The target is the Transposase MuDR plant domain-containing protein from Triticum urartu.

Target sequence: MKSPVFKVGMVFADVVELRKALTAYSIRNRVQIKKVKNDKIRLEAVCTPGCPWLLKASYDNRTGGFVIKAYNSEHVCQKKWKLKDLTAKFL

Starting nanobody, numbered sequentially along the chain: QVQLVESGGGLVQAGGSLRLSCAASRSIDNIFSWGWYRQAPGKQRELVADIYSSGETAYADSVKGRFTIARDNAKNTAYLQMNSLKPEDTAVYYCNARVASGDVETLWGQGTQVTVSS

In silico complex, binder last:
């Protein structure tokens, strides 16, 4: 997943695919994402404390996959400025 | 229209304690998180504490070990226990609730003054 753009209703095959998309998102946007709920049926993620960014997703029986149920794309945090975060993990 | 109302602020001596409450005017579905923020005169509003639907919490470094956030989902209420208060804790304290049911809506309270005297 090269350039994840999240939106409500977006479907992932499973939570593993969503976790990969969140990792790619954090690297490309230079933000730190924390998963405050992270299991096979639910994923809830936030940015650094005080930042309004959040993503809520859960398994949806209708699709058989993980669906984004709520999303706020806004960041007020300072972007992380580390060259190491741009490493070859995604190459 | 749902309103958040803070209570429990006031004047307290350094080293003292206060407990703030934030109550919703009616039941709110899909509360993702409650948060407490504070703003001193001439300064930007800063995060004090967050608590998420999972029960996991986050605190500003300046209050860790002294403040505790809690939520009571049945009462649509959040609390902030503030111990070992210092003059630098003086501020207007605001609560918020982030409601996550598609688009995310953030509700804010009107604020309650906390003044810590030496």
């Amino acid at each position: 997943m090269k350039s994840p753009v999240f939106k409500v209703g977006m479907v992932f095959a499973d939570v593993v695919e969503l976790r990969k998309a969140l990792t790619a998102y954090s690297i490309r946007n230079r933000v730190q994402i924390k998963k405050v709920k992270n299991d096979k049926i639910r994923l809830e993620a936030v940015c650094t404390p005080g930042c309004p960014w959040l993503l809520k997703a859960s398994y949806d029986n209708r699709t058989g996959g993980f669906v984004i149920k709520a999303y706020n794309s806004e960041h007020v945090c300072q972007k992380k400025w580390k060259l190491k975060d741009l490493t070859a993990k995604f190459l | 229209q749902v309103q958040l109302v803070e209570s429990g602020g006031g004047l307290v001596q350094a080293g003292g304690s206060l407990r703030l409450s934030c109550a919703a005017s009616r039941s709110i579905d899909n509360i993702f998180s409650w948060g407490w923020y504070r703003q001193a005169p001439g300064k930007q509003r800063e995060l004090v504490a967050d608590i998420y639907s999972s029960g996991e919490t986050a605190y500003a470094d300046s209050v860790k070990g002294r403040f505790t956030i809690a939520r009571d989902n049945a009462k649509n209420t959040a609390y902030l226990q503030m111990n070992s208060l210092k003059p630098e804790d003086t501020a207007v304290y605001y609560c918020n609730a982030r409601v996550a049911s598609g688009d995310v809506e953030t509700l804010w309270g009107q604020g309650t003054q906390v003044t810590v005297s030496s």

All structures and outcomes described here were computed, and none was measured.

The first trial combined S53→T, S54→T and S101→G, and the variant was a far weaker predicted binder than the starting design, the initial reference. In the binder's CDR2, S53 had hydrogen-bonded to target E44, while S54 bonded to the backbone of target V36 and lay against K37. S101, in CDR3, hardly reached the target. Threonine keeps the hydroxyl but adds a methyl that may have crowded these bonds, although the variant had no reliable placement in which to check.

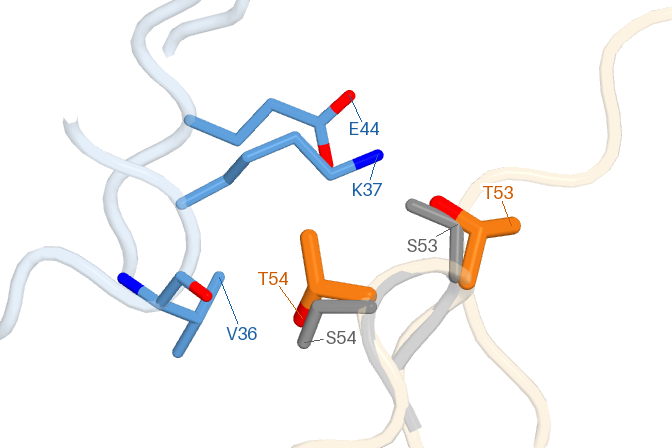
S54→T and S53→T overlaid on the reference pose near target V36, K37 and E44, with old side chains gray, new ones orange and target residues blue. These views use one predicted model apiece and draw its polar contacts as dashes; the text counts only contacts that most of the models share.

Introduced together, E56→L, A100→L and G102→Y were a large setback for predicted binding. Binder E56 had formed a salt bridge with target K34, which leucine cannot do. In CDR3, A100 had only grazed the target, but G102 made backbone-to-backbone hydrogen bonds with target K69 and Y71. Such close pairing may leave little room for a ring. The modelled complex was too uncertain to separate these effects.

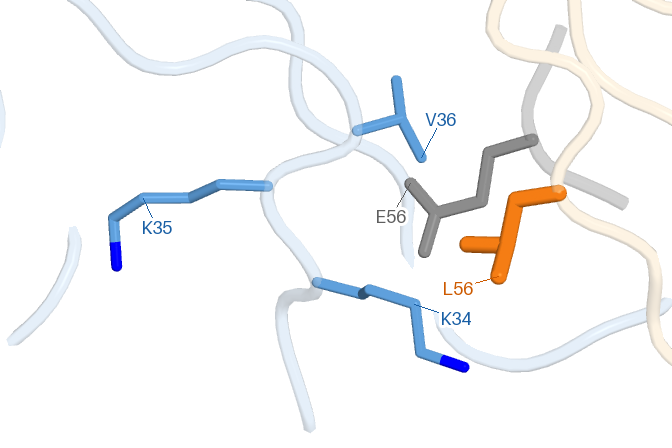
E56→L beside target K34, K35 and V36.

What A100→P, G102→L and V104→H produced was much weaker predicted binding. Binder V104 had rested against target L54, Y71 and N72, a partly greasy patch that may suit histidine less well. Proline restricts the backbone and leucine removes glycine's flexibility, so either could also have distorted CDR3. No dependable pose emerged.

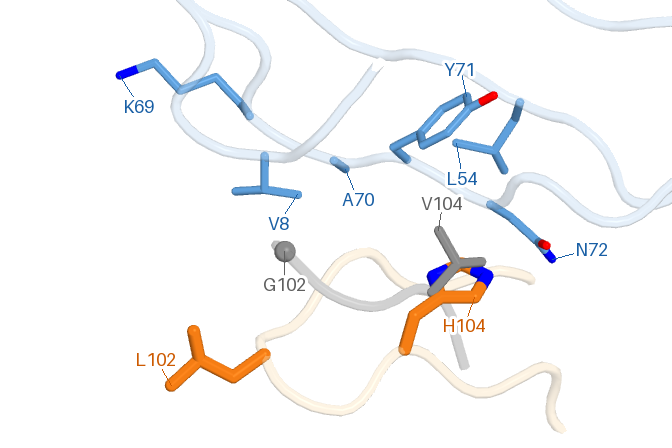
V104→H and G102→L overlaid on the reference pose near target V8, L54 and K69 to N72.

The variant carrying S54→V and G102→V was predicted to bind far more weakly than the reference, and could not be placed with confidence. Valine has no hydroxyl to offer the backbone of target V36, and its branching may have hindered the pairing of CDR3 with target K69 and Y71.

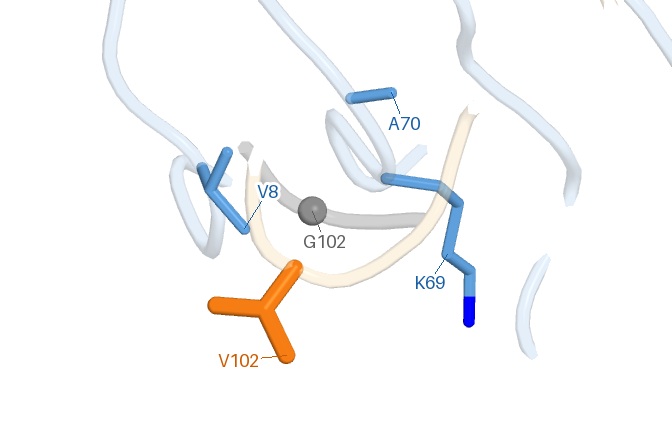
G102→V overlaid on the reference pose near target V8, K69 and A70.

Making S54→A, E56→L and G102→A was also a major setback in the prediction. Alanine is small, yet it removed the hydroxyl at binder position 54 and added a methyl at the backbone pairing of 102. The salt bridge to target K34 was no longer possible either. With the docking unresolved, no single edit could be blamed.

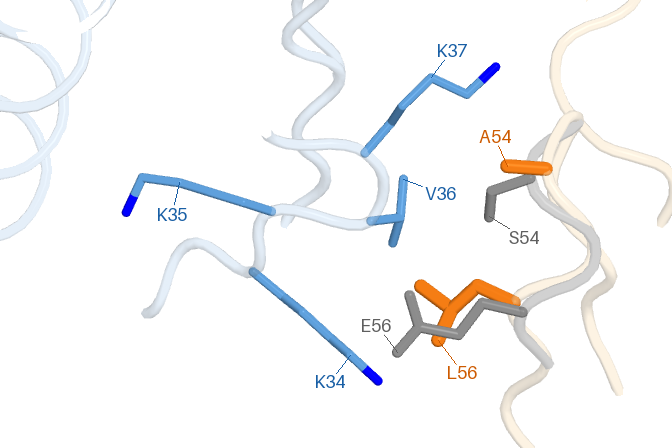
E56→L and S54→A overlaid on the reference pose near target K34 to K37.

The pair S101→R and D103→G produced weaker predicted binding. Binder R101 brushed target K69 and A70 just as serine had, and G103 came lightly against target Y71, where aspartate had made no steady contact. These marginal contacts did not explain the decline.

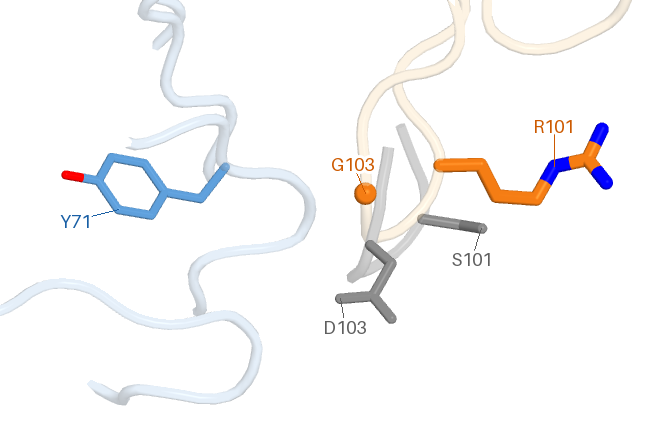
S101→R and D103→G near target Y71.

With S53→N, A100→V and G102→V, the variant was a much weaker predicted binder and lacked a trustworthy pose. Asparagine can form hydrogen bonds, but its longer reach may not have reproduced serine's bond to target E44. The two valines added branching where CDR3 ran close to target K69 to Y71.

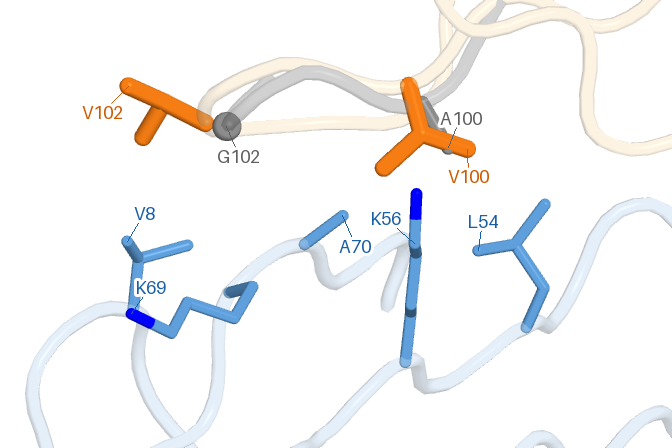
G102→V and A100→V overlaid on the reference pose near target V8, L54, K56, K69 and A70.

Introducing S53→R, S54→A and S101→Y set predicted binding far back. Arginine might in principle pair with target E44, but it is much longer than the serine that bonded there. Alanine again gave up the hydroxyl facing target V36, and tyrosine enlarged a peripheral residue. The prediction settled on no clear arrangement.

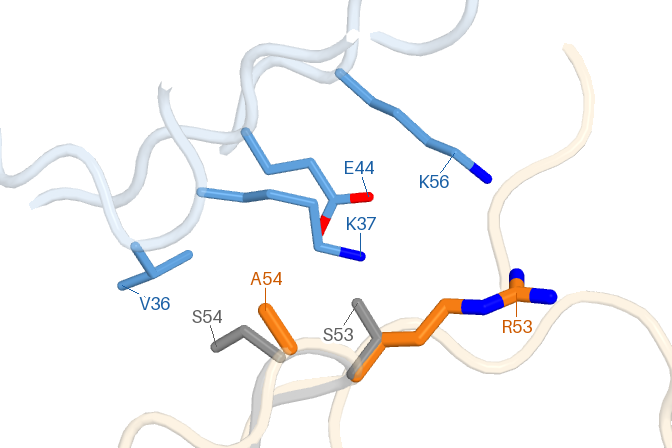
S53→R and S54→A overlaid on the reference pose near target V36, K37, E44 and K56.

The result of S54→G with A100→L was much weaker computed binding, again without a reliable pose. Glycine removed the side chain that had lain between target V36 and K37. Binder A100 had only skimmed target L54, K56 and A70, but light contact does not guarantee space for a leucine.

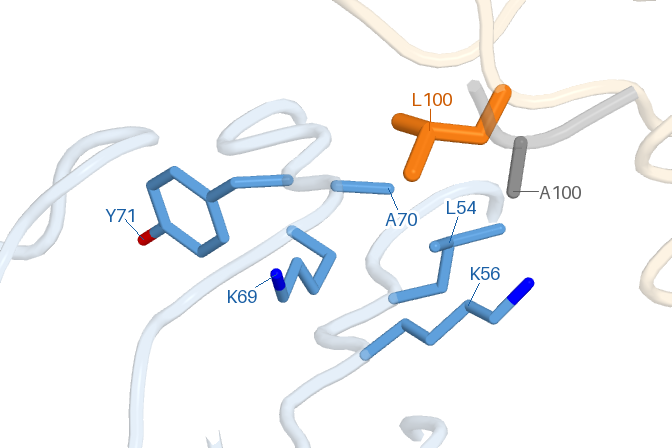
A100→L overlaid on the reference pose near target L54, K56 and K69 to Y71.

The F32→R, A58→Y and A100→Y variant was a far weaker predicted binder, and its position on the target was uncertain. Binder F32, in CDR1, had covered target E44, V46 and L54. Arginine could complement the glutamate but would put a charge against two hydrophobic residues. The tyrosines replaced compact alanines, including binder A58, which had sat against target P49.

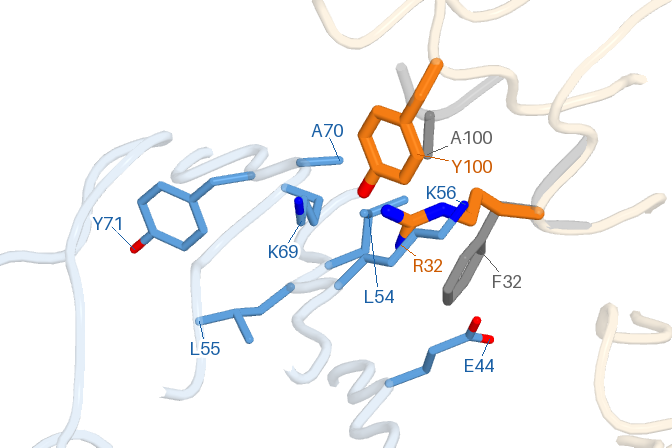
F32→R and A100→Y overlaid on the reference pose near target E44, L54 to K56 and K69 to Y71.

Together, F32→Y and T57→V were a severe setback for modelled binding. Binder T57 had no steady target contact, so suspicion fell on the hydroxyl added to F32, which might have been buried without a partner. No credible pose was found, however, and an indirect effect of V57 on CDR2 remained possible.

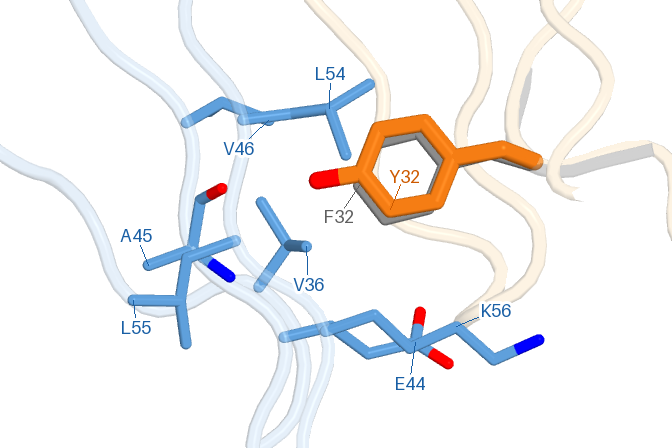
F32→Y overlaid on the reference pose near target V36, E44 to V46 and L54 to K56.

What E56→I, S101→R and D103→E produced was tighter predicted binding, and this variant became the reference. Binder I56 gave up the salt bridge to target K34 but stayed against V36, a good hydrophobic partner for isoleucine. R101 still just touched target K69 and A70, and E103 now grazed Y71. The salt bridge was thus dispensable here, suggesting that the earlier E56→L variants may have suffered from their accompanying edits. R101 had also appeared in a weaker variant, and the gain belonged to the three edits jointly.

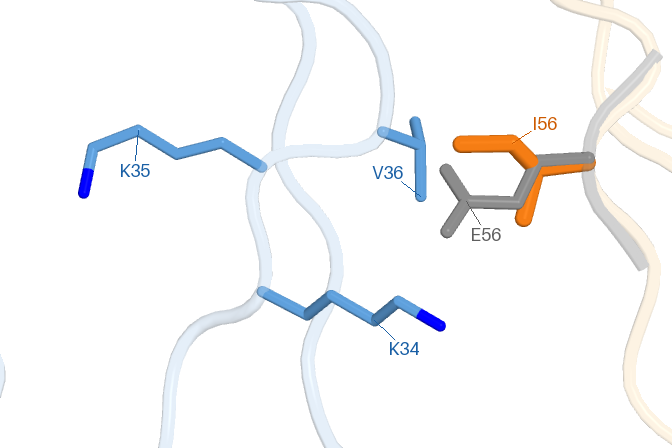
E56→I beside target K34, K35 and V36.

The N30→D and W34→M variant, with both edits in CDR1, was about level with the reference in predicted binding and was not kept. Binder D30 formed a salt bridge with target K56, which asparagine had scarcely touched, while position 34 had no steady contact before or after. Binder R98 lost its hydrogen bond to the backbone of target C51, perhaps offsetting the new charge pair.

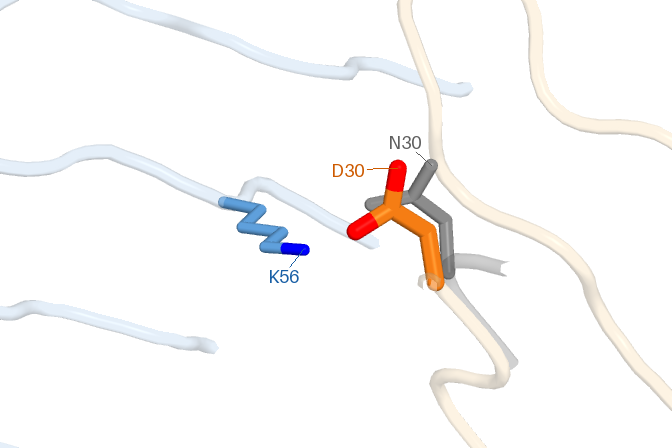
N30→D beside target K56.

Combined with V99→I, N30→D was an improvement for predicted binding, and both edits entered the reference. This time binder D30 only brushed target K56, and I99, like the valine before it, made no steady contact. Binder A100 gained a backbone hydrogen bond to target K56, while R98 again lost its bond to C51. The larger residue at 99 may have shifted CDR3 favorably, though it was not tested alone.

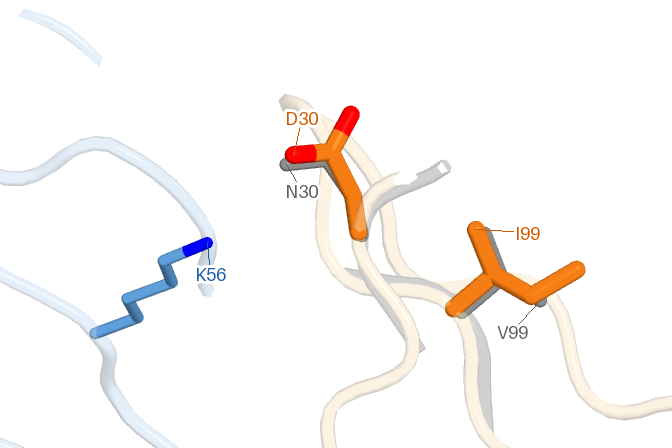
N30→D and V99→I, with target K56.

Y52→F with G102→L produced much weaker predicted binding. Binder F52 lay on target V36 and V46 as tyrosine had, but L102 lost the backbone bonds to target K69 and Y71 and made only glancing contacts. Binder S54 gained contact with target K37, whereas L47 left target G50, A58 left P49, and R98 lost its bond to the backbone of P52. This pattern suggested that a side chain at 102 had disrupted the backbone pairing and shifted the binder, although the missing tyrosine hydroxyl could have contributed.

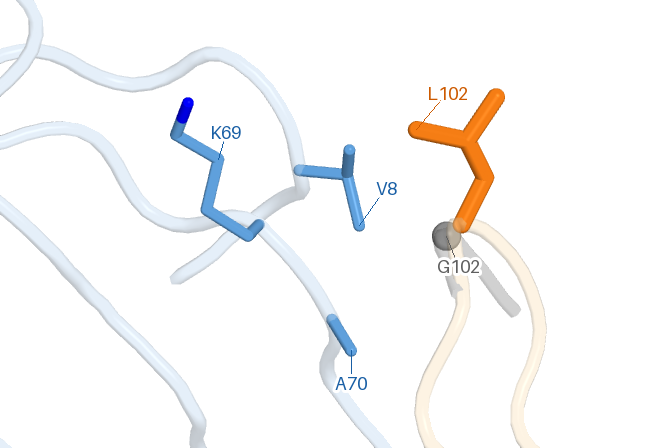
G102→L beside target V8, K69 and A70.

The variant with Y52→F, S54→T and R101→L was predicted to be far weaker than the reference, with no dependable pose. The edits removed a hydroxyl from the ring covering target V36 and V46, branched the residue bonded to the V36 backbone, and made a peripheral position hydrophobic. Every replacement of binder S54 so far, whether larger or smaller, had fared badly, though always alongside other edits.

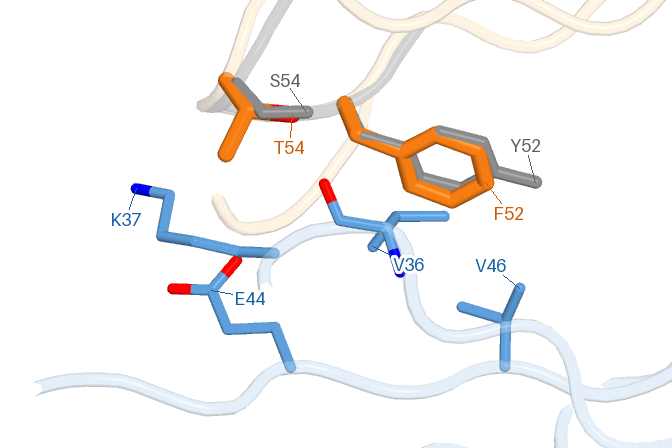
Y52→F and S54→T overlaid on the reference pose near target V36, K37, E44 and V46.

Introduced as a pair, S54→G and R98→L were a large predicted setback. Binder R98 had both lain against target L54 and hydrogen-bonded to the backbone of P52, and a leucine side chain could supply only the packing. Glycine also removed the hydroxyl facing target V36. The docking was too uncertain to show which mattered more.

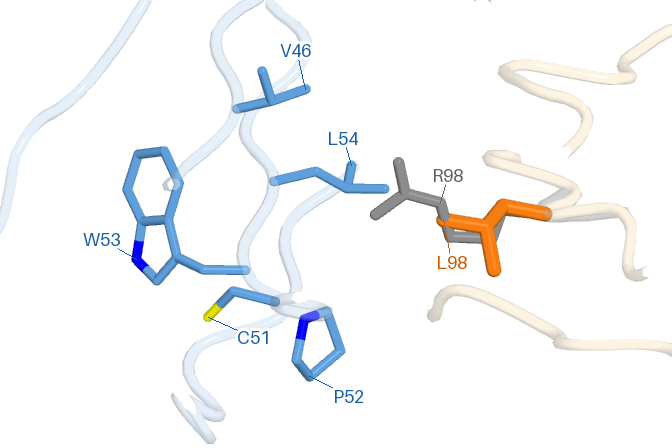
R98→L beside target V46 and C51 to L54.

The combination of D50→K, Y52→R and R98→I gave much weaker computed binding and no convincing placement. It reversed a binder charge at the margin of target G50, replaced the aromatic ring over target V36 and V46 with a charged chain, and removed the side chain bonded to target P52. Any of these mismatches could have contributed.

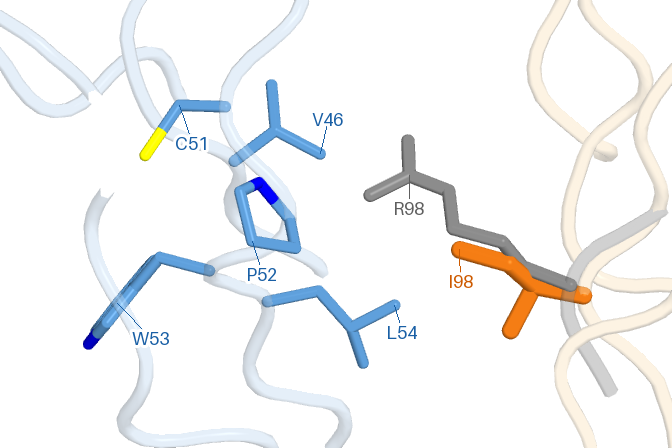
R98→I overlaid on the reference pose near target V46 and C51 to L54.

The I31→L and W34→M variant was a stronger predicted binder than the reference and replaced it. Neither CDR1 position had steady target contact before or after, but binder A100 now packed against target K56. Altered packing within the nanobody may have adjusted its loops. W34→M had earlier been part of a neutral pair, so neither edit could be credited alone.

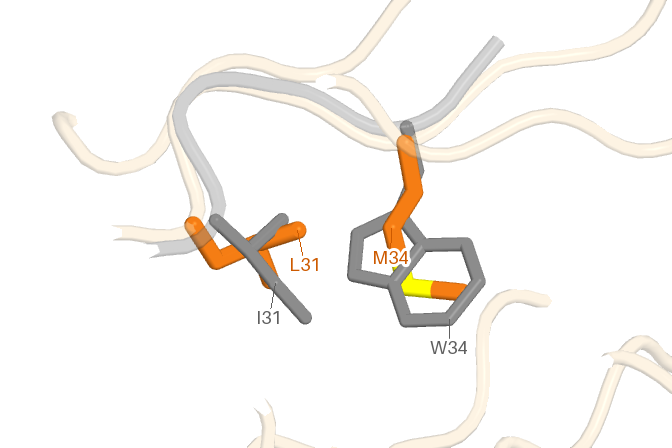
I31→L and W34→M, with no target residue close enough to be drawn.

That variant was the best overall, with a confidently modelled interface and much stronger predicted binding than the start. It carried N30→D, I31→L, W34→M, E56→I, V99→I, S101→R and D103→E.

Final sequence: QVQLVESGGGLVQAGGSLRLSCAASRSIDDLFSMGWYRQAPGKQRELVADIYSSGITAYADSVKGRFTIARDNAKNTAYLQMNSLKPEDTAVYYCNARIARGEVETLWGQGTQVTVSS

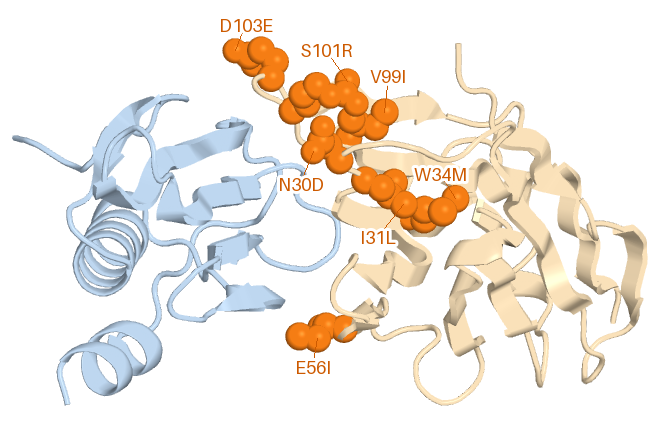
The whole final complex, with the target pale blue, the binder pale orange and side chains that differ from the start as orange spheres.

For this target, the predictions favor hydrophobic cover for the strand residues V36, V46 and L54. The binder supplied it with aromatic F32 and Y52, aliphatic I56 and V104, and the long side chain of R98, while framework L47 and compact A58 met the target's loop around P49. Polar contacts completed the fit: serine at binder 54 for the backbone of target V36, and glycine at 102 for backbone pairing with target K69 and Y71. In the final model, target K56 was engaged by a salt bridge from binder D30 and by both packing and a backbone hydrogen bond from A100. A salt bridge to target K34 was not required.

The predictions argue against adding a side chain at binder 102, enlarging A100, or replacing S54, F32, Y52 or R98. Variants at S53 also fared badly, although its bond to target E44 was not among the final contacts. Because edits always came in groups, these cautions are inferences. What the predictions favor is keeping this central fit and varying the residues that border or support it.